Student: A phenylalanine sits on a helix near the start of this target, large ribosomal subunit protein eL31 from Halobacterium salinarum. How does the 77-residue minibinder meet it?

The target sequence is: SASEFDDRFVTVPLRDVTKVPSHERAGEAMNIIRQHLAKQFAVDEDAVRLDPSINDAVWSEGNNNPPRKLRVHAGSFAEDGETVVEADYEG

The starting binder is: NPLSLSAEELERIARRYGLSPEKEIGGYSVSVRKAKDAYVVEAEHKKTEESMEYRLYSDEAFVNALEKLAKELAAQQ

In silico complex, binder last:
């Protein structure tokens, strides 16, 4: 069985978080990650499931200073006839 | 040995699909390399800094991934 092409590491640039007030930046980073993955896998944003490890990575560098980019591991699969994307942070 | 291709062969195959570090397709440039335990395909968007990495564990998976990636990037414009 061959490796699945839909399984990939995606590095998401997060610099646009600086366009919101500092106390909103970690939340905006999470929005940006979700939006990028939804676009990459051609699914609705509500079909993207972010493992808690991504949230931990975004918030662990400070509430007001998320990283400039984050490399996440993401893949898609079918669940109840619909495509779902799951992503986690593995460093 | 499921990883029988050389680094030079990986690049030649990628170029057959129009993928190389000096060209852009859909805004991405693509490089390939041989790691100890996998072939690695990397695509980097020069304007947004977004990047993707695929790790392939056999010759067949590598070729299939390049064909699919080329089609995917072409569809992005």
């Amino acid at each position: 069985s061959a490796s699945e092409f839909d399984d990939r590491f995606v590095t998401v640039p997060l610099r646009d978080v600086t366009k919101v007030p500092s106390h909103e930046r970690a939340g905006e980073a999470m929005n940006i990650i979700r939006q990028h993955l939804a676009k990459q896998f051609a699914v609705d944003e509500d079909a993207v499931r972010l493992d808690p490890s991504i949230n931990d990575a975004v918030w662990s560098e400070g509430n007001n200073n998320p990283p400039r980019k984050l490399r996440v591991h993401a893949g898609s699969f079918a669940e109840d006839g619909e495509t779902v994307v799951e992503a986690d942070y593995e460093g | 040995n499921p990883l029988s291709l050389s680094a030079e062969e990986l690049e030649r195959i990628a170029r057959r699909y129009g993928l190389s570090p000096e060209k852009e397709i859909g805004g991405y440039s693509v490089s390939v390399r041989k790691a100890k335990d996998a072939y690695v395909v990397e695509a980097e968007h020069k304007k947004t800094e977004e990047s993707m990495e695929y790790r392939l564990y056999s010759d067949e998976a590598f070729v299939n991934a390049l064909e699919k990636l080329a089609k995917e990037l072409a569809a992005q414009q």

Tutor: Every structure and binding verdict here comes from computation, not from experiment. That phenylalanine is target F5, and binder Y54, K68, L69 and E72 gather around it. The binder's third strand also pairs with a target strand, through backbone hydrogen bonds from S51 to target T11 and from E53 to target F9. This design is the initial baseline, which a candidate replaces only by outperforming it.

Student: What does the binder mutation E49D do?

Tutor: It ties with the baseline in silico and is not kept. On the third strand, aspartate forms the same salt bridge with target R15 as glutamate, so either length of acid seems acceptable.

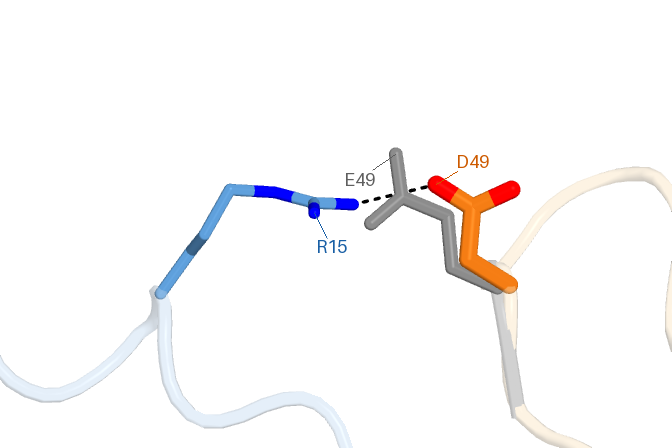
Binder E49D is shown with target R15, with the old side chain gray, the new one orange and the target residue blue. These views use one predicted model apiece and draw its polar contacts as dashes; the discussion ignores those that don't recur across predictions.

Student: And S51G together with L56A?

Tutor: This candidate also performs on a par, so the baseline stands. Glycine gives up serine's side-chain hydrogen bond to target T11 but keeps the backbone pairing. Farther along the strand, neither leucine nor alanine at 56 has a lasting target contact. Elsewhere, binder N64 gains contact with target F5 while Y54 and L69 lose it.

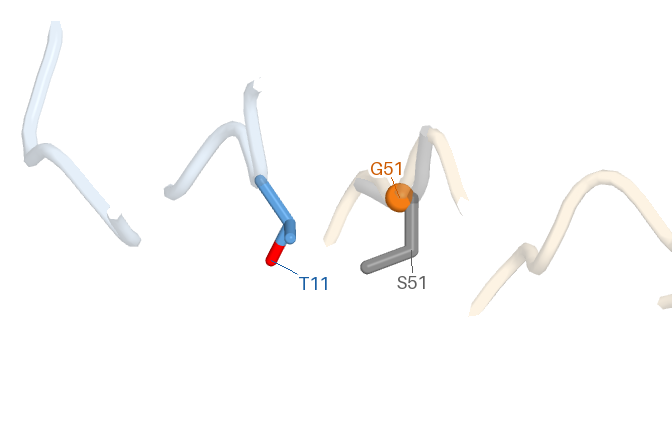
Binder S51G is shown with target T11.

Student: How does R55Q fare?

Tutor: It slightly outperforms in silico and becomes the baseline. Arginine on the third strand only grazes target F9, whereas glutamine rests against the ring. A shorter, neutral side chain may settle more easily near positively charged target R71.

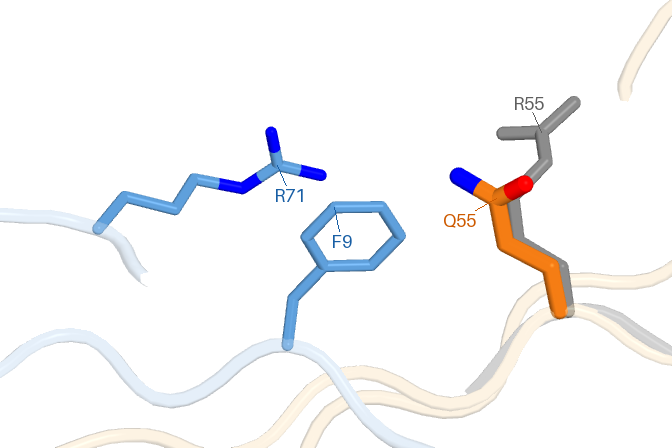
Binder R55Q is shown with target F9 and R71.

Student: What about Y54F with A65V?

Tutor: The pair outperforms by a wide margin in silico, and both are carried forward. Phenylalanine at strand position 54 still lies against target F5 and R8, though tyrosine's hydrogen bond to R8 is gone. On the second helix, alanine hardly reaches target F5, while valine presses against both E4 and F5. Binder A61 also gains contact with E4. A snugger nonpolar pocket around F5 is a plausible reason, but neither mutation can take the credit alone.

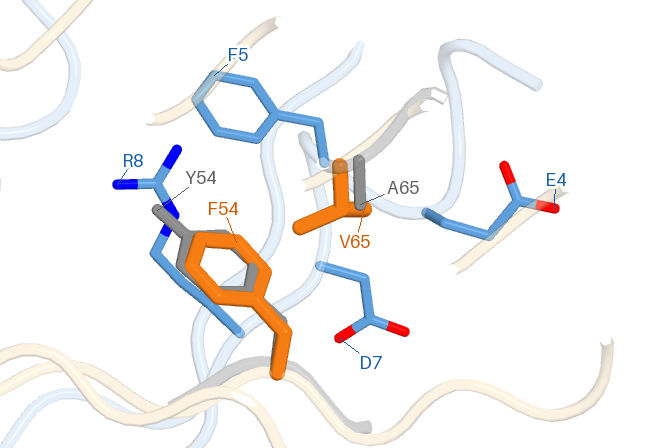
Binder Y54F and A65V are shown with target E4, F5, D7 and R8.

Student: What happens with E72V?

Tutor: It underperforms in silico and is dropped. Glutamate on the second helix touches target F5 and forms a salt bridge with target R8. Valine keeps only the F5 contact, which suggests that a polar interaction is useful here.

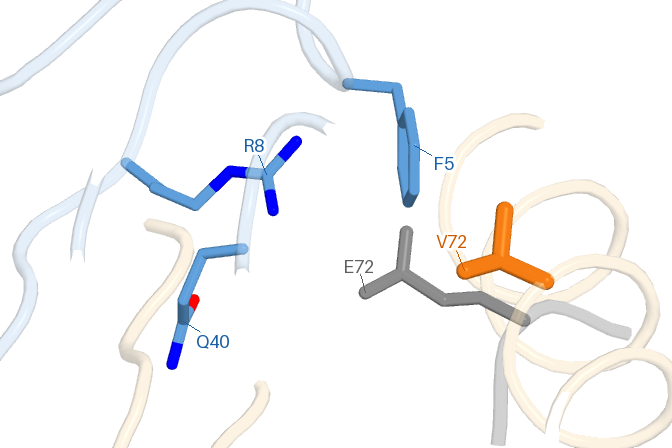
Binder E72V is shown with target F5, R8 and Q40.

Student: And E72Y?

Tutor: That one comes out about level, so E72 stays. Tyrosine also gives up the salt bridge and keeps the F5 contact, but adds a hydrogen bond to the backbone of target Q40. Perhaps a long side chain with a polar tip can compensate in a way valine cannot.

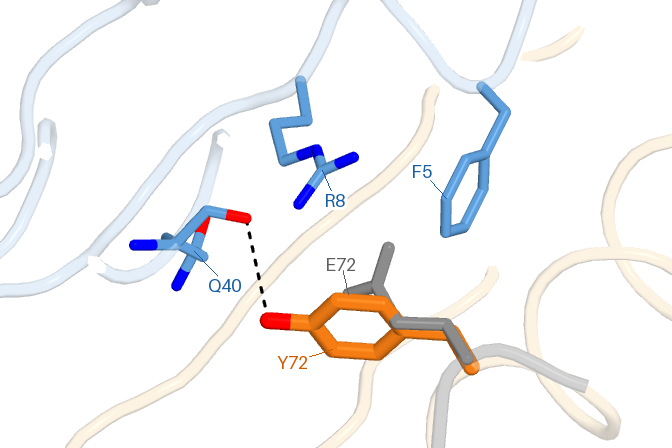
Binder E72Y is shown with target F5, R8 and Q40.

Student: How do E50Q and E53Y do together?

Tutor: They underperform heavily in silico, and neither is kept. Glutamine at 50 stays against target H36 and adds a hydrogen bond to it, but loses target P13. Tyrosine at 53 keeps the backbone pairing with target F9 and leans on that residue, but forfeits the salt bridge with target R71. Binder Q55 loses its own F9 contact. Removing acids from a strand facing an arginine-rich surface may be the cost, though the two effects cannot be separated.

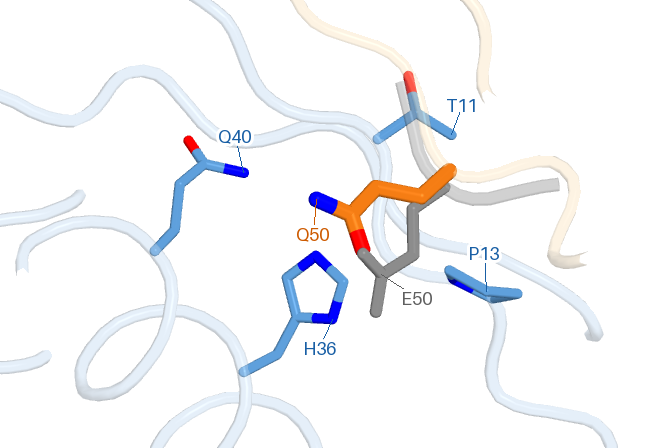
Binder E50Q is shown with target T11, P13, H36 and Q40.

Student: What does T48V change?

Tutor: The prediction hardly moves, and the baseline stays. Threonine in this loop only brushes target P13 and R15, and valine only brushes P13, so there seems little to gain or lose.

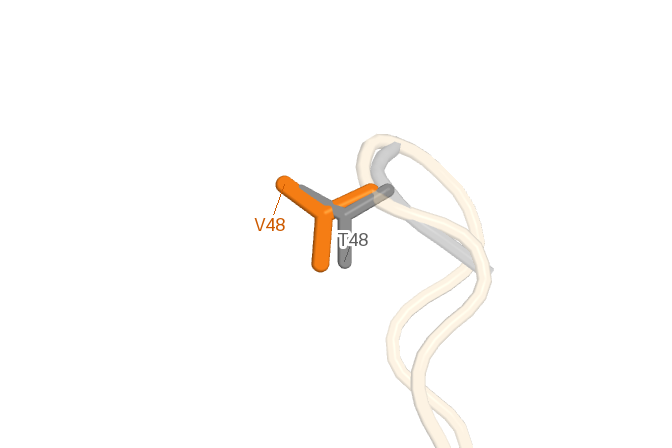
Binder T48V is shown, with no target residue near enough to draw.

Student: And S51G by itself?

Tutor: It outperforms in silico and joins the baseline. Again the backbone hydrogen bond to target T11 survives while the side-chain bond goes, and binder M52 regains contact with target Q40. That contact also returns in candidates that do not improve, so the gain lacks a clear explanation. The earlier tie involves L56A and a different baseline, and either could account for the difference.

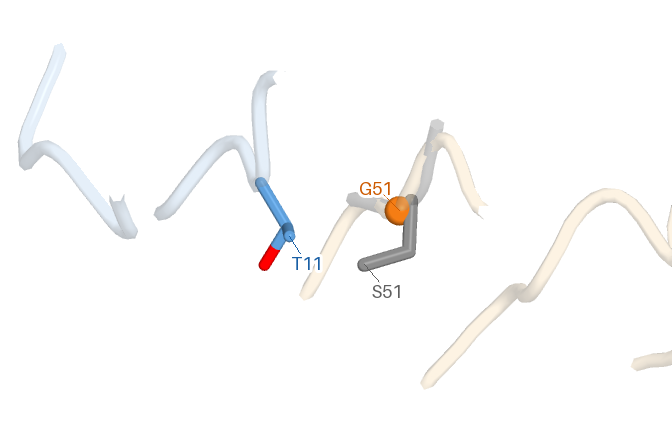
Binder S51G is shown with target T11.

Student: What comes of F54Q?

Tutor: In silico it underperforms by a long way, so F54 is retained. Glutamine forms a hydrogen bond with target D6 in place of the ring's packing against F5 and R8. The binder shifts on the target, with M52 leaving target R8, Q55 leaving F9 and E49 losing its salt bridge to R15. The ring may therefore help seat the whole strand.

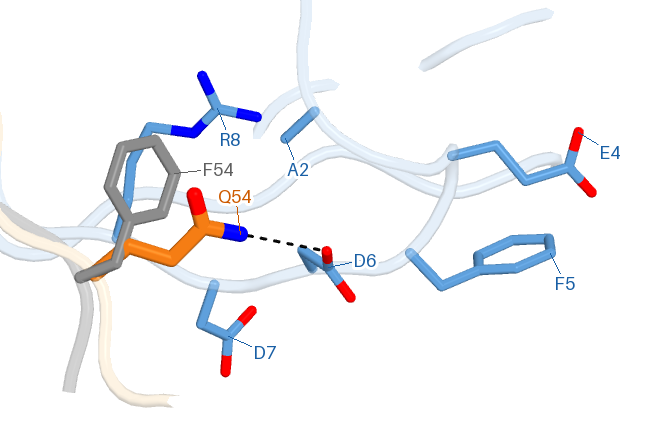
Binder F54Q is shown with target A2, E4, F5, D6, D7 and R8.

Student: How about E24P?

Tutor: It matches the baseline and is set aside. Neither residue at this loop position holds a contact with the target. The salt bridge from binder E49 to target R15 disappears without evident cost, suggesting that it is dispensable.

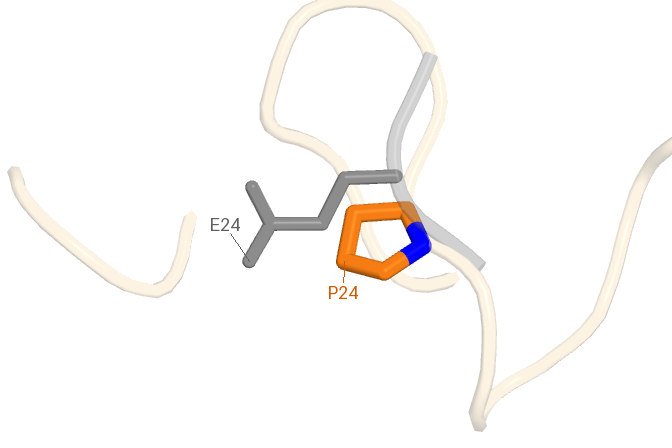
Binder E24P is shown, with no target residue near enough to draw.

Student: And Y28F with Y57K?

Tutor: The result is another tie, and neither is adopted. Position 28 on the first strand and position 57 in a loop have no consistent target contact in either the baseline or the candidate. New hydrogen bonds appear elsewhere, to target R15 and H36, without a predicted benefit.

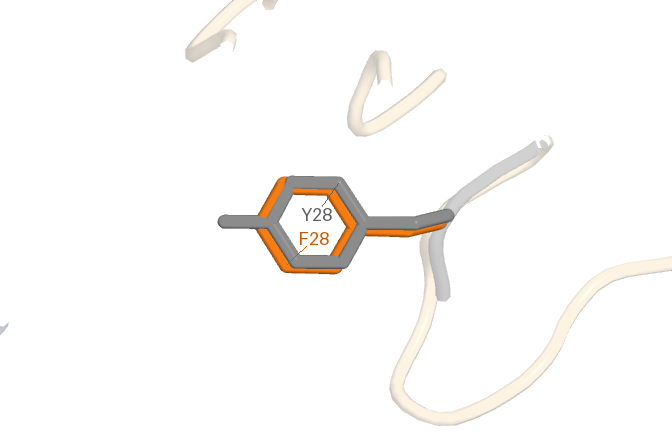
Binder Y28F is shown, with no target residue near enough to draw.

Student: What do S4T and S29A do?

Tutor: They leave performance essentially unchanged and are not kept. These loop and first-strand positions do not engage the target before or after, and the other contacts stay the same.

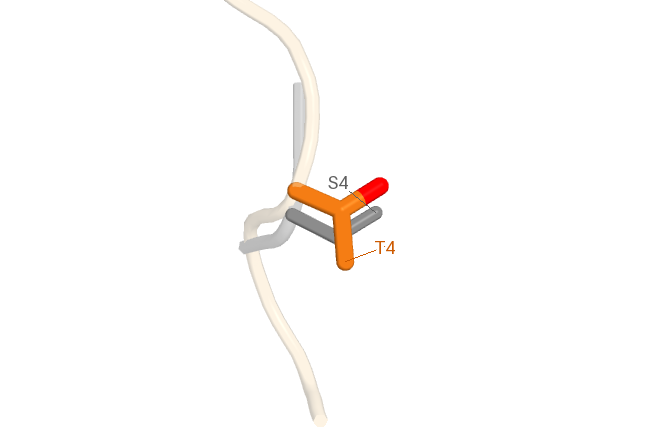
Binder S4T is shown, with no target residue near enough to draw.

Student: How does F54K compare?

Tutor: It falls far short, underperforming in silico, and is discarded. Lysine makes a hydrogen bond to the backbone of target D7 but loses the packing against F5 and R8. Binder M52 and Q55 again lose target R8 and F9. As with glutamine, a flexible polar side chain seems a poor substitute for a broad aromatic face.

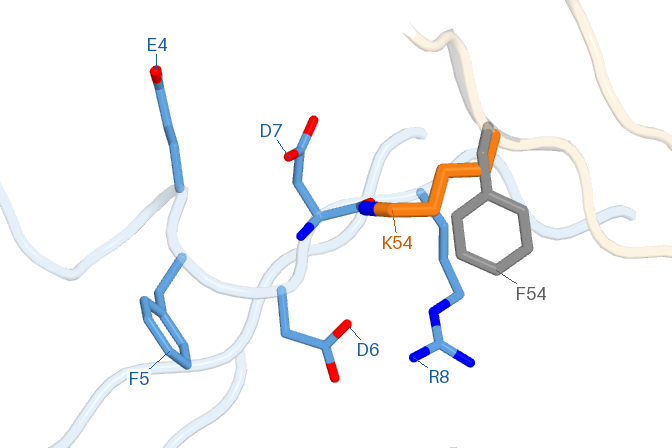
Binder F54K is shown with target E4, F5, D6, D7 and R8.

Student: And A61R with K68L?

Tutor: This second-helix pair greatly underperforms in silico, so the baseline holds. Arginine trades alanine's contact with target E4 for a salt bridge with D6 and a hydrogen bond to the backbone of S3. Leucine loses lysine's contact with target F5 and only skims E4. Binder F54 also comes away from F5. The new polar bonds apparently cannot make up for a disrupted pocket, though either mutation could be responsible.

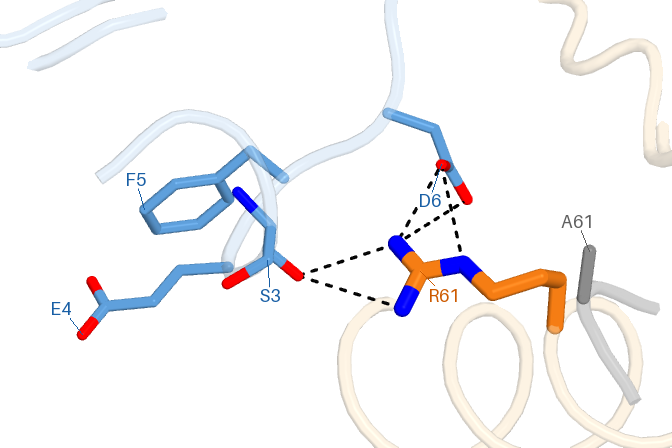
Binder A61R is shown with target S3, E4, F5 and D6.

Student: Which design is best overall?

Tutor: The one carrying S51G, Y54F, R55Q and A65V. It far outperforms the starting binder in silico, and its interface is predicted with confidence.

Its sequence is: NPLSLSAEELERIARRYGLSPEKEIGGYSVSVRKAKDAYVVEAEHKKTEEGMEFQLYSDEAFVNVLEKLAKELAAQQ

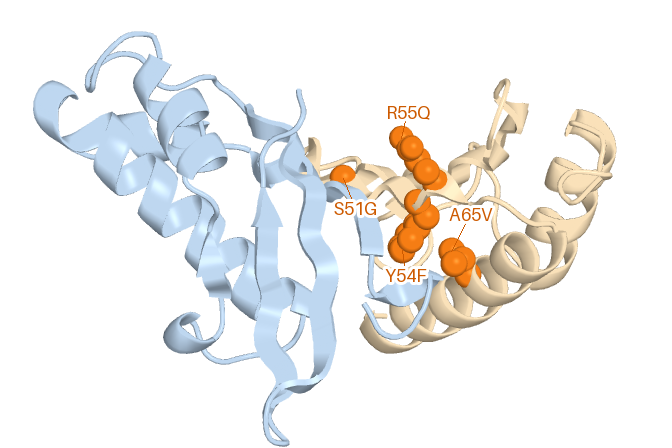
The final complex is shown with the target pale blue, the binder pale orange and the side chains that differ from the start as orange spheres.

Student: So what does this target want from a binder?

Tutor: The predictions favor a close-fitting pocket around target F5. It is built from an aromatic ring at binder 54, nonpolar V65 and L69, and the long side chains of K68 and E72, with L56 and A61 against neighboring target E4. At 72, they prefer a polar tip that reaches the target, as glutamate does with R8.

They also favor strand pairing with target T11 and F9 through binder G51 and E53, supported by M52 against target R8 and Q40 and, more modestly, neutral Q55 against F9. Acids suit this strand: binder E53 pairs with target R71, E50 lies against P13 and H36, and E49 meets R15 and R68, though the R15 bridge looks optional.

The predictions argue against glutamine or lysine at 54, valine at 72, and the combinations E50Q with E53Y and A61R with K68L. The mutations away from the interface make little difference, and a new hydrogen bond or salt bridge appears to be a poor trade for packing around target F5.